The target is a pyridoxamine 5'-phosphate oxidase from Methanospirillum, or possibly one domain of it. The site considered here combines a short, partly hydrophobic helix with neighboring strands and loops.

Target sequence: MTQITEFFKPGTTVNIATIDDGLPRVRPFQFQFESDGKLFFCTAKTKDVYNQLTKNPAIEFVATSPEYVTMRVSGKVTFTDDKNLKEKILSGNELIKTIYQTSDNPVFTLFYLDHGSVKISTMTGEPDKYLTF

Starting binder, a 79-residue minibinder: DLISKKEIQEYKAQFADVLDEVLRKAREYKAEGDYDALYALMQSLVRYFRVKVGDDPKAWEFLRLFLIEVYKELDVDFF

Computed backbone of the complex, before any changes:
């Protein structure tokens, strides 16, 4: 987990790929935080991406460092409406709080990866590294 | 329900210069794919409202509706 959070700091925008009836879709998401080995994001249940993920929870995203080290993270997401986690997001982000206002908002939801595969590649000719979490 | 249609128009008029400039920049950043700048611009608007309207619940409801409309127009899913 520490190696992953070195690439993906809280508040960073990452592009998440999803599956929509066999077709790839991608859009920016803000990474919220890591908690208890889980990587958290939030969204609204009214969005296309929510429908895509409830039909097929598989995602992948990638980051590349200035030194051209790449980290590819993949796994299946789980949704949660846990009130304490929603409050954590709202207390830490005025923009998200402006949009969703309260943790009782029925369309405001979180998703997370608690298990996944990580591929780390360099441009040094060294073999790729593989991690799981 | 929290804010009337008339009140929405009054806030639009009150903040017209700022909101027009924000929308123009937001469209530019979206066209360039500069999502970090787009996100920072929206944060700046929220901070600007904090200074100008304090805790006025109607002003904050107006800003919420504006942000939702912008994100829908620009087709972005930050959260």
């Amino acid at each position: 987990m520490t190696q992953i959070t070195e690439f993906f700091k809280p508040g960073t925008t990452v592009n998440i790929a999803t599956i929509d009836d066999g077709l790839p879709r991608v859009r920016p998401f803000q990474f919220q935080f890591e908690s208890d080995g889980k990587l958290f994001f939030c969204t609204a249940k009214t969005k296309d991406v929510y429908n895509q993920l409830t039909k097929n929870p598989a995602i992948e995203f990638v980051a590349t460092s200035p030194e051209y080290v790449t980290m590819r993270v993949s796994g299946k997401v789980t949704f949660t409406d846990d009130k304490n986690l929603k409050e954590k997001i709202l207390s830490g982000n005025e923009l998200i709080k402006t949009i969703y206002q309260t943790s009782d908002n029925p369309v405001f939801t979180l998703f997370y990866l608690d298990h996944g595969s990580v591929k780390i590649s360099t441009m040094t000719g060294e073999p790729d590294k593989y991690l799981t979490f | 329900d929290l804010i009337s249609k008339k009140e929405i128009q009054e806030y639009k008029a009150q903040f017209a210069d700022v909101l027009d400039e924000v929308l123009r920049k937001a469209r530019e950043y979206k066209a360039e794919g500069d999502y970090d700048a787009l996100y920072a611009l929206m944060q700046s608007l929220v901070r600007y409202f904090r200074v100008k309207v304090g805790d006025d619940p109607k002003a904050w409801e107006f800003l919420r509706l504006f942000l939702i409309e912008v994100y829908k127009e620009l087709d972005v899913d930050f959260f």

All structures and outcomes here were computed, and none has experimental support.

In the starting model, the binder's second and third helices lay against the target helix running from Glu94 to Tyr100. The binder's tail, Asp77 through Phe79, reached the target's Arg27, Pro28, Gln30 and Lys47. Each candidate was built on the best design so far and compared with it.

The first candidate changed phenylalanine 78 to leucine, and predicted affinity improved. This tail residue had rested against the target's Thr13 and Pro28. Leucine sat against Pro28 and Phe29 instead, keeping the backbone hydrogen bond to Gln30. A smaller hydrophobic side chain may fit more comfortably beside this strand. Leu78 was carried forward.

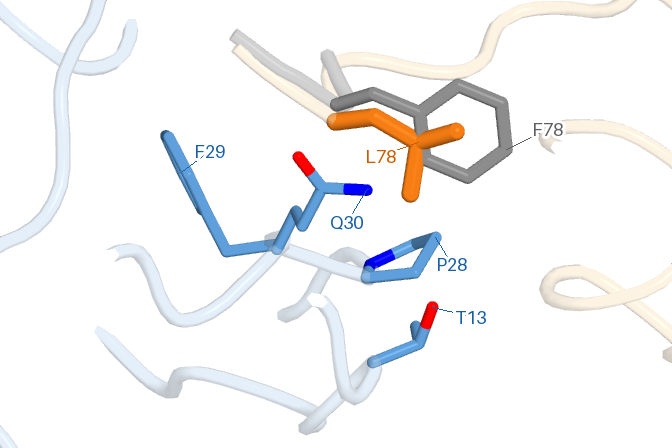
Phenylalanine 78 to leucine near Thr13, Pro28, Phe29 and Gln30, with the old side chain in gray, the new one in orange and target residues in blue. Only one of the repeated predictions is pictured each time, with dashes for its possible hydrogen bonds; a bond that most other predictions lack is treated as absent in the text.

Carrying valine 76 to tryptophan, the modelled complex appeared less stable than the best design so far. Both side chains only grazed the target's Pro28, so the large ring added nothing there. Elsewhere, the binder's Asp36 lost its hydrogen bond to Thr13 and Asp77 left Arg27, suggesting that the bulk disturbed its surroundings. Valine stayed.

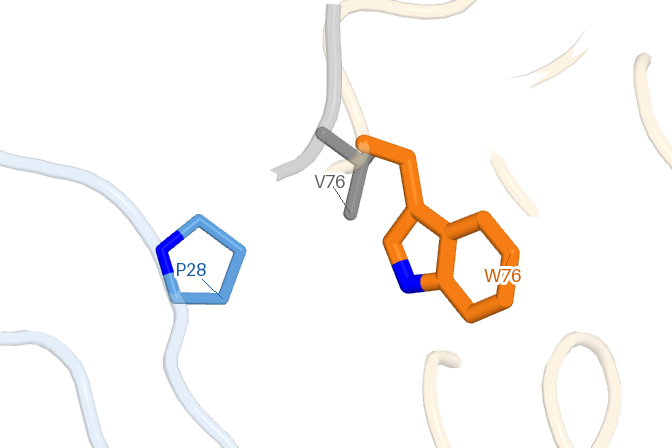
Valine 76 to tryptophan beside the target's Pro28.

With tyrosine 39 changed to histidine and phenylalanine 79 to aspartate, the binder was expected to bind worse. Histidine lacked tyrosine's hydrogen bond to the target's Asn93. Asp79 found hydrogen bonds to Thr43 and Tyr100 and a salt bridge with Lys47, but gave up phenylalanine's contacts with Leu95, Ile96 and Ile99. The polar gains may not have repaid that hydrophobic loss, though either change could have been responsible. Neither was kept.

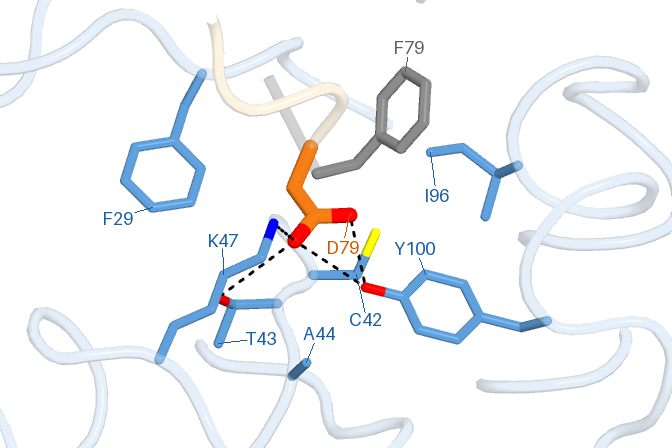
Phenylalanine 79 to aspartate among the target's Phe29, Cys42, Thr43, Lys47, Ile96 and Tyr100.

Changing alanine 13 to glutamate made essentially no difference to predicted binding. This position in the binder's first helix had no consistent contact with the target in either form, so the new charge had no evident partner there. Alanine was retained.

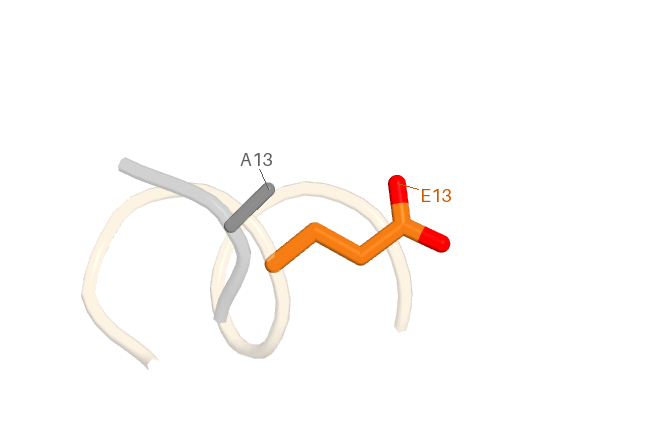
Alanine 13 to glutamate, with no target residue close enough to show.

For the candidate combining valine 46 to alanine, arginine 47 to lysine and glutamate 61 to glutamine, computed affinity fell sharply. Previously, Val46 had touched the target's Glu94 and Leu95, Arg47 had formed a salt bridge with Glu94, and Glu61 had hydrogen-bonded to Gln101. The altered binder could not be placed reliably, so its contacts could not explain the drop. The set was discarded.

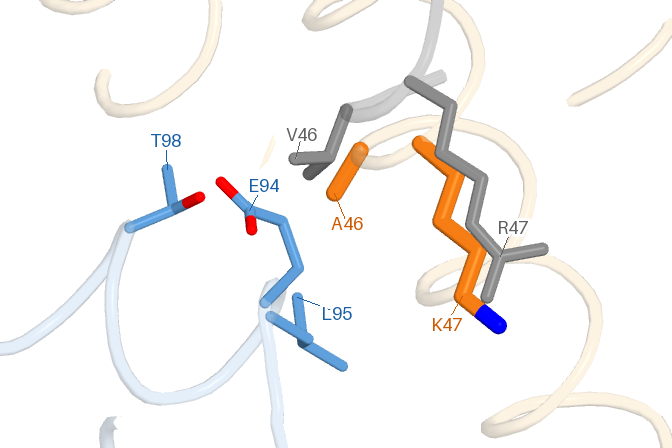
Valine 46 to alanine and arginine 47 to lysine, shown with the target's Glu94, Leu95 and Thr98.

Leucine 63 to lysine, leucine 78 to threonine and phenylalanine 79 to tyrosine were together predicted to be detrimental. Lys63 still met the target's Thr98, but brought a charge to a previously nonpolar position. Thr78 lost Pro28 and the backbone hydrogen bond to Gln30. Tyr79 took over that bond and stayed against Ile96 and Ile99, but left Leu95. All three side chains became more polar, which may have weakened hydrophobic packing, and none was adopted.

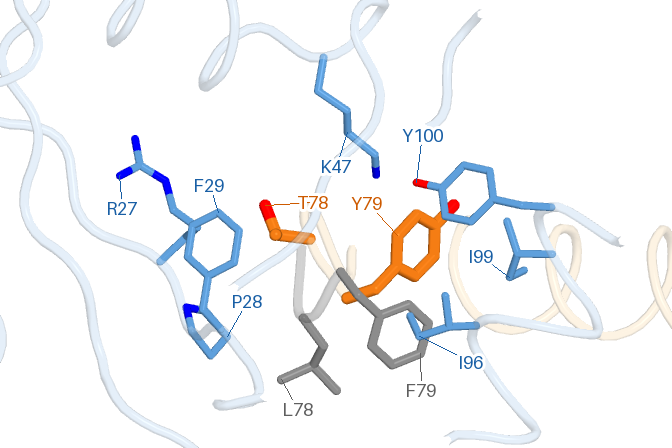
Phenylalanine 79 to tyrosine and leucine 78 to threonine near the target's Arg27, Pro28, Phe29, Lys47, Ile96, Ile99 and Tyr100.

After aspartate 36 to tyrosine, aspartate 77 to asparagine and leucine 78 to isoleucine, predicted affinity was greatly reduced. Tyr36 lost aspartate's hydrogen bond to the target's Thr13, and neutral Asn77 offered Lys47 a hydrogen bond in place of a salt bridge. Ile78 only brushed Pro28 and Phe29 and lost the backbone bond to Gln30. Isoleucine branches closer to the backbone than leucine, which might hinder that pairing, but its share of the loss was unclear. These changes were dropped.

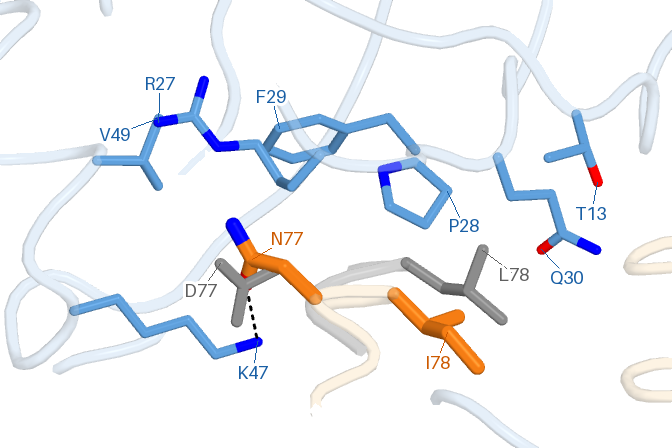
Aspartate 77 to asparagine and leucine 78 to isoleucine with the target's Thr13, Arg27, Pro28, Phe29, Gln30 and Lys47.

With tyrosine 35 to arginine and glutamine 43 to aspartate, the complex looked much less stable in the prediction. Arg35 kept the target's Pro28 and hydrogen-bonded to Asn15, but lost tyrosine's contact with Thr13, as did the neighboring Asp36 its hydrogen bond. Position 43 remained at the fringe of Leu95. Aspartate there could have been unfavorable beside a leucine, or simply poor for the binder's helix. Both were set aside.

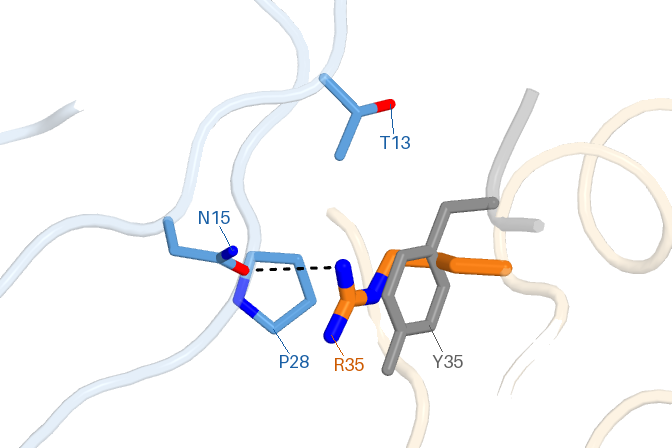
Tyrosine 35 to arginine beside the target's Thr13, Asn15 and Pro28.

Given arginine 47 to phenylalanine, arginine 64 to lysine and leucine 78 to alanine, the binder was expected to bind far worse. Phe47 could not replace the salt bridge with the target's Glu94. Lys64 reached only Ile99, whereas arginine had also covered Thr98 and Gln101. Ala78 kept the backbone bond to Gln30 but lost Pro28 and Phe29. The losses probably accumulated across the site, and the candidate was not taken further.

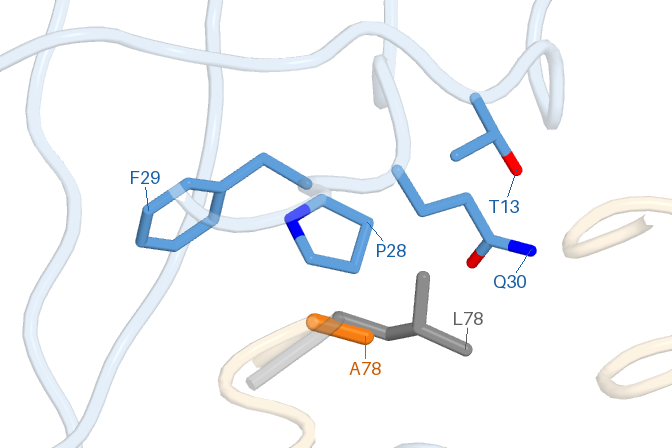
Leucine 78 to alanine near the target's Thr13, Pro28, Phe29 and Gln30.

On the next prediction, phenylalanine 79 to glutamine would make binding weaker. The ring had nestled against the target's Leu95, Ile96 and Ile99, while its backbone hydrogen-bonded to Lys47 and Tyr100. Glutamine made only glancing contacts, and the binder's Leu78 also slipped off Pro28. As a lone change, this gave direct support to the idea that the phenylalanine anchored the tail. It stayed.

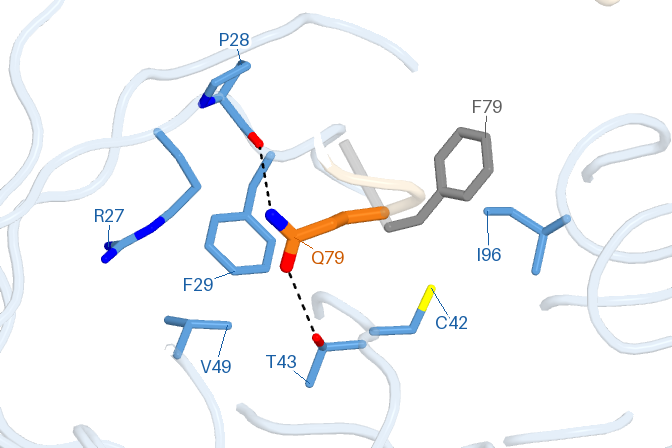
Phenylalanine 79 to glutamine among the target's Arg27, Pro28, Phe29, Cys42, Thr43 and Ile96.

For tyrosine 35 to aspartate, glutamate 61 to serine and leucine 67 to isoleucine together, modelled affinity fell. Asp35 still touched the target's Thr13 and Pro28, though with a charge in place of a ring. The shorter Ser61 lost the hydrogen bond to Gln101, and Ile67 held Leu95 and Ile99 but not Thr98. A new hydrogen bond from the binder's Arg64 to the Ile99 backbone apparently did not compensate. None was kept.

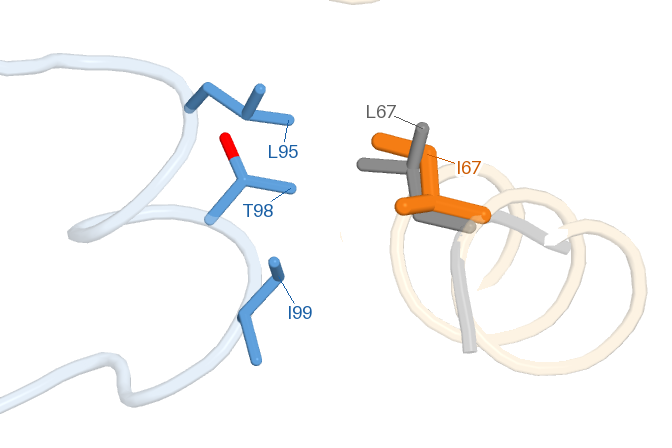
Leucine 67 to isoleucine alongside the target's Leu95, Thr98 and Ile99.

Arginine 50 to lysine was computed to be of little consequence. Both residues formed a salt bridge with the target's Glu94, suggesting that either long, positive side chain could serve. Arginine remained.

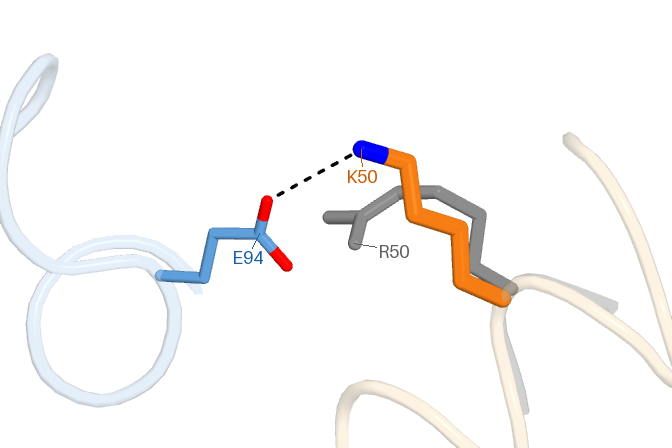
Arginine 50 to lysine beside the target's Glu94.

Predicted affinity after leucine 63 to valine, aspartate 77 to glutamate and phenylalanine 79 to isoleucine was reduced. Val63 scarcely reached the target's Thr98, while Glu77 preserved the Lys47 salt bridge and added contact with Phe29. Ile79 retained Leu95 and Ile96 but lost Ile99 and the backbone hydrogen bonds. Size and shape may therefore matter at 79 as well as hydrophobicity, although the other changes clouded the comparison. All were discarded.

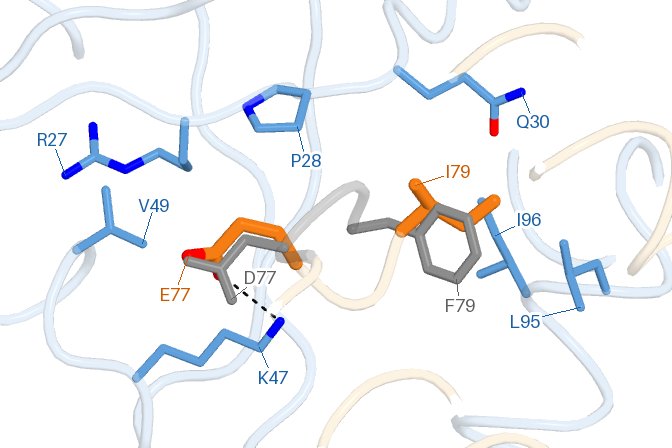
Phenylalanine 79 to isoleucine and aspartate 77 to glutamate near the target's Arg27, Pro28, Gln30, Lys47, Leu95 and Ile96.

Carrying aspartate 36 to asparagine, valine 46 to alanine and aspartate 77 to asparagine, the modelled complex appeared far less stable. Asn36 still hydrogen-bonded to the target's Thr13. Ala46, however, lost Leu95 and only skimmed Glu94, and Asn77 touched Lys47 without a salt bridge. Each of these last two had appeared in an earlier candidate with a large predicted loss, but neither was tested alone. The set was not adopted.

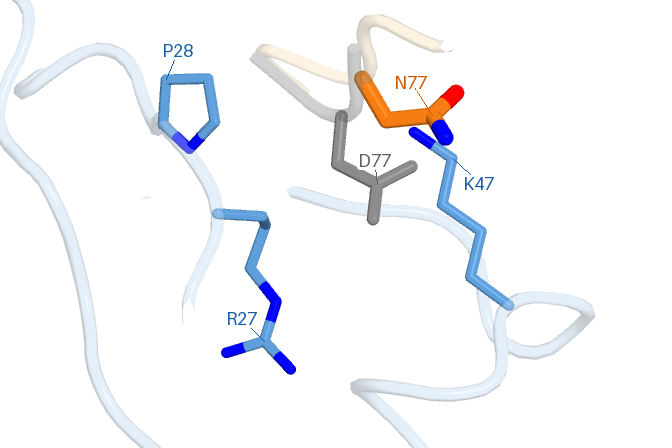
Aspartate 77 to asparagine with the target's Arg27, Pro28 and Lys47.

With tyrosine 39 to methionine and tyrosine 71 to phenylalanine, the binder was predicted to bind better. Met39 gave up the hydrogen bond to the target's Asn93 and touched Thr13, Gln30 and Leu95 only lightly. Phe71 added Leu95 to the Ile99 contact that tyrosine had made. Removing hydroxyl groups near a hydrophobic patch may have helped, but the credit could not be divided. Both were carried forward.

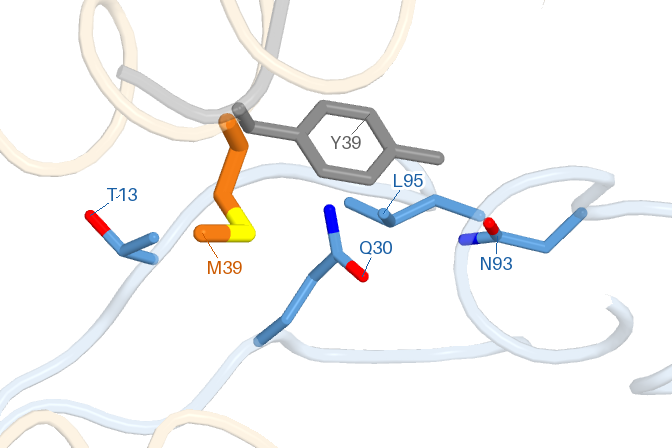
Tyrosine 39 to methionine near the target's Thr13, Gln30, Asn93 and Leu95.

Tyrosine 35 to phenylalanine, methionine 42 to leucine and aspartate 56 to glutamine together made predicted binding stronger. Phe35 kept the target's Thr13 and Pro28, Leu42 kept Leu95, and loop position 56 stayed off the interface, so these contacts explained little. Elsewhere, the binder's Met39 settled against Leu95 and Phe79 gained contact with Cys42 and Tyr100, hinting at a snugger fit even though Asp77 lost its salt bridge with Lys47. All three were carried forward.

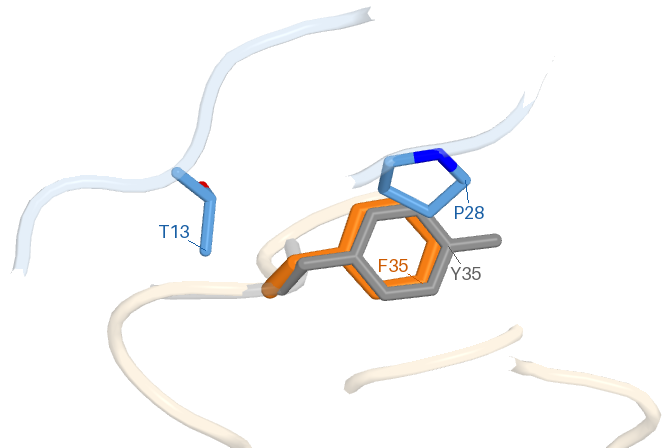
Tyrosine 35 to phenylalanine beside the target's Thr13 and Pro28.

For glutamine 9 to arginine, serine 44 to glycine and alanine 59 to proline, computed affinity stayed about level. None of these positions, one in each binder helix, engaged the target consistently before or after. Glycine and proline can destabilize helices, so this result should not be taken as reassurance about folding. The changes were left out.

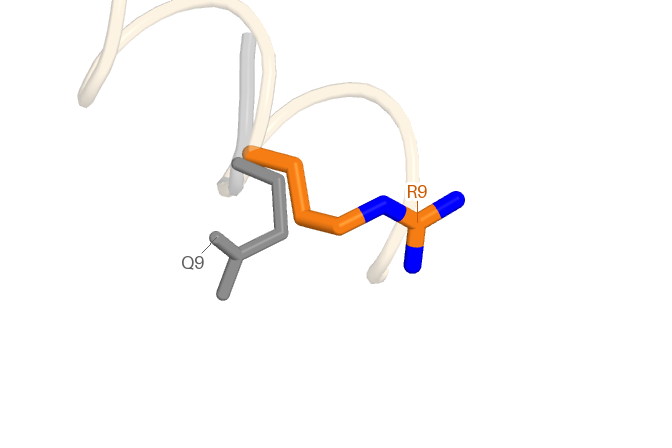
Glutamine 9 to arginine, with no target residue near enough to draw.

Valine 51 to alanine had no appreciable predicted effect. Although it lay in the binder's second helix, right after Arg50, neither side chain made lasting contact with the target. Valine was retained.

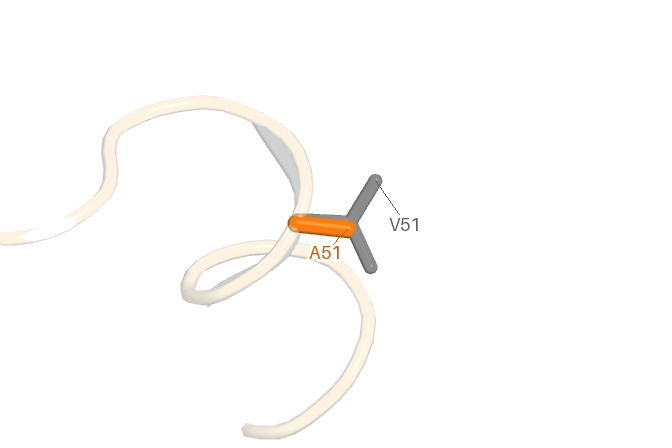
Valine 51 to alanine, with no target residue in range of the close-up.

Predicted affinity after lysine 25 to arginine, combined with valine 51 to alanine, was essentially unchanged. The first change conserved a positive charge in the binder's first helix, and both positions stayed clear of the target. Neither was kept.

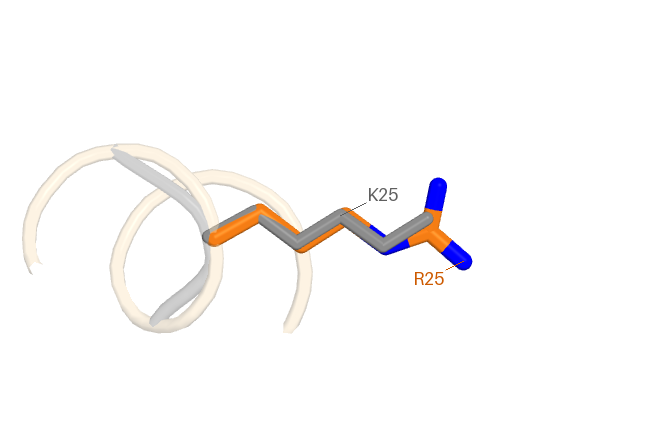
Lysine 25 to arginine, with no target residue close enough to appear.

The best design overall carried six changes: tyrosine 35 to phenylalanine, tyrosine 39 to methionine, methionine 42 to leucine, aspartate 56 to glutamine, tyrosine 71 to phenylalanine and phenylalanine 78 to leucine. It was predicted to bind far better than the start, with a confidently modelled interface.

Final binder: DLISKKEIQEYKAQFADVLDEVLRKAREYKAEGDFDALMALLQSLVRYFRVKVGDQPKAWEFLRLFLIEVFKELDVDLF

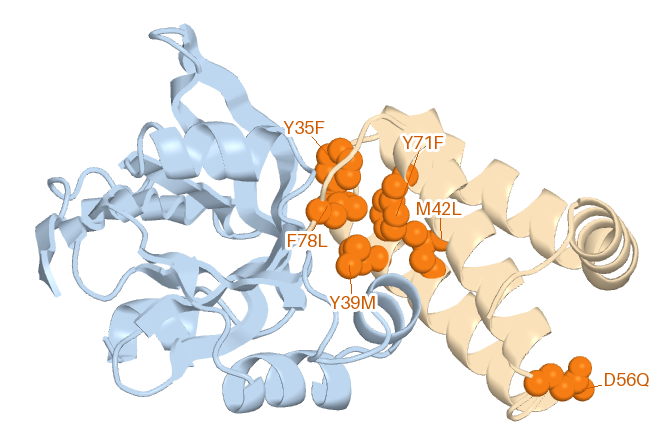
The final complex, with the target in pale blue, the binder in pale orange and side chains that differ from the start as orange spheres.

The predictions favored hydrophobic coverage of the target's Leu95, Ile96 and Ile99. Binder residues Met39, Leu42, Val46 and Leu67 surrounded Leu95, and Phe79 reached all three, while Trp60, Leu63 and Arg64 covered Thr98. Along the strands, the preferred arrangement was phenylalanine at binder position 35 against Thr13 and Pro28, with leucine at 78 and its backbone paired to the target's Gln30.

Polar contacts bordered this core: arginine or lysine at binder position 50 for Glu94, Glu61 for Gln101 and Asp36 for Thr13. Hydrogen bonding to the target's Asn93 and the salt bridge to Lys47 seemed dispensable, since the best design lacked both.

The clearest things to avoid, on these predictions, were tryptophan at binder position 76 and replacing Phe79, where every substitute appeared in a poorer candidate. Charge at 35, shrinking Val46, asparagine at 77, and threonine, isoleucine or alanine at 78 were also disfavored, although only ever in combination with other changes.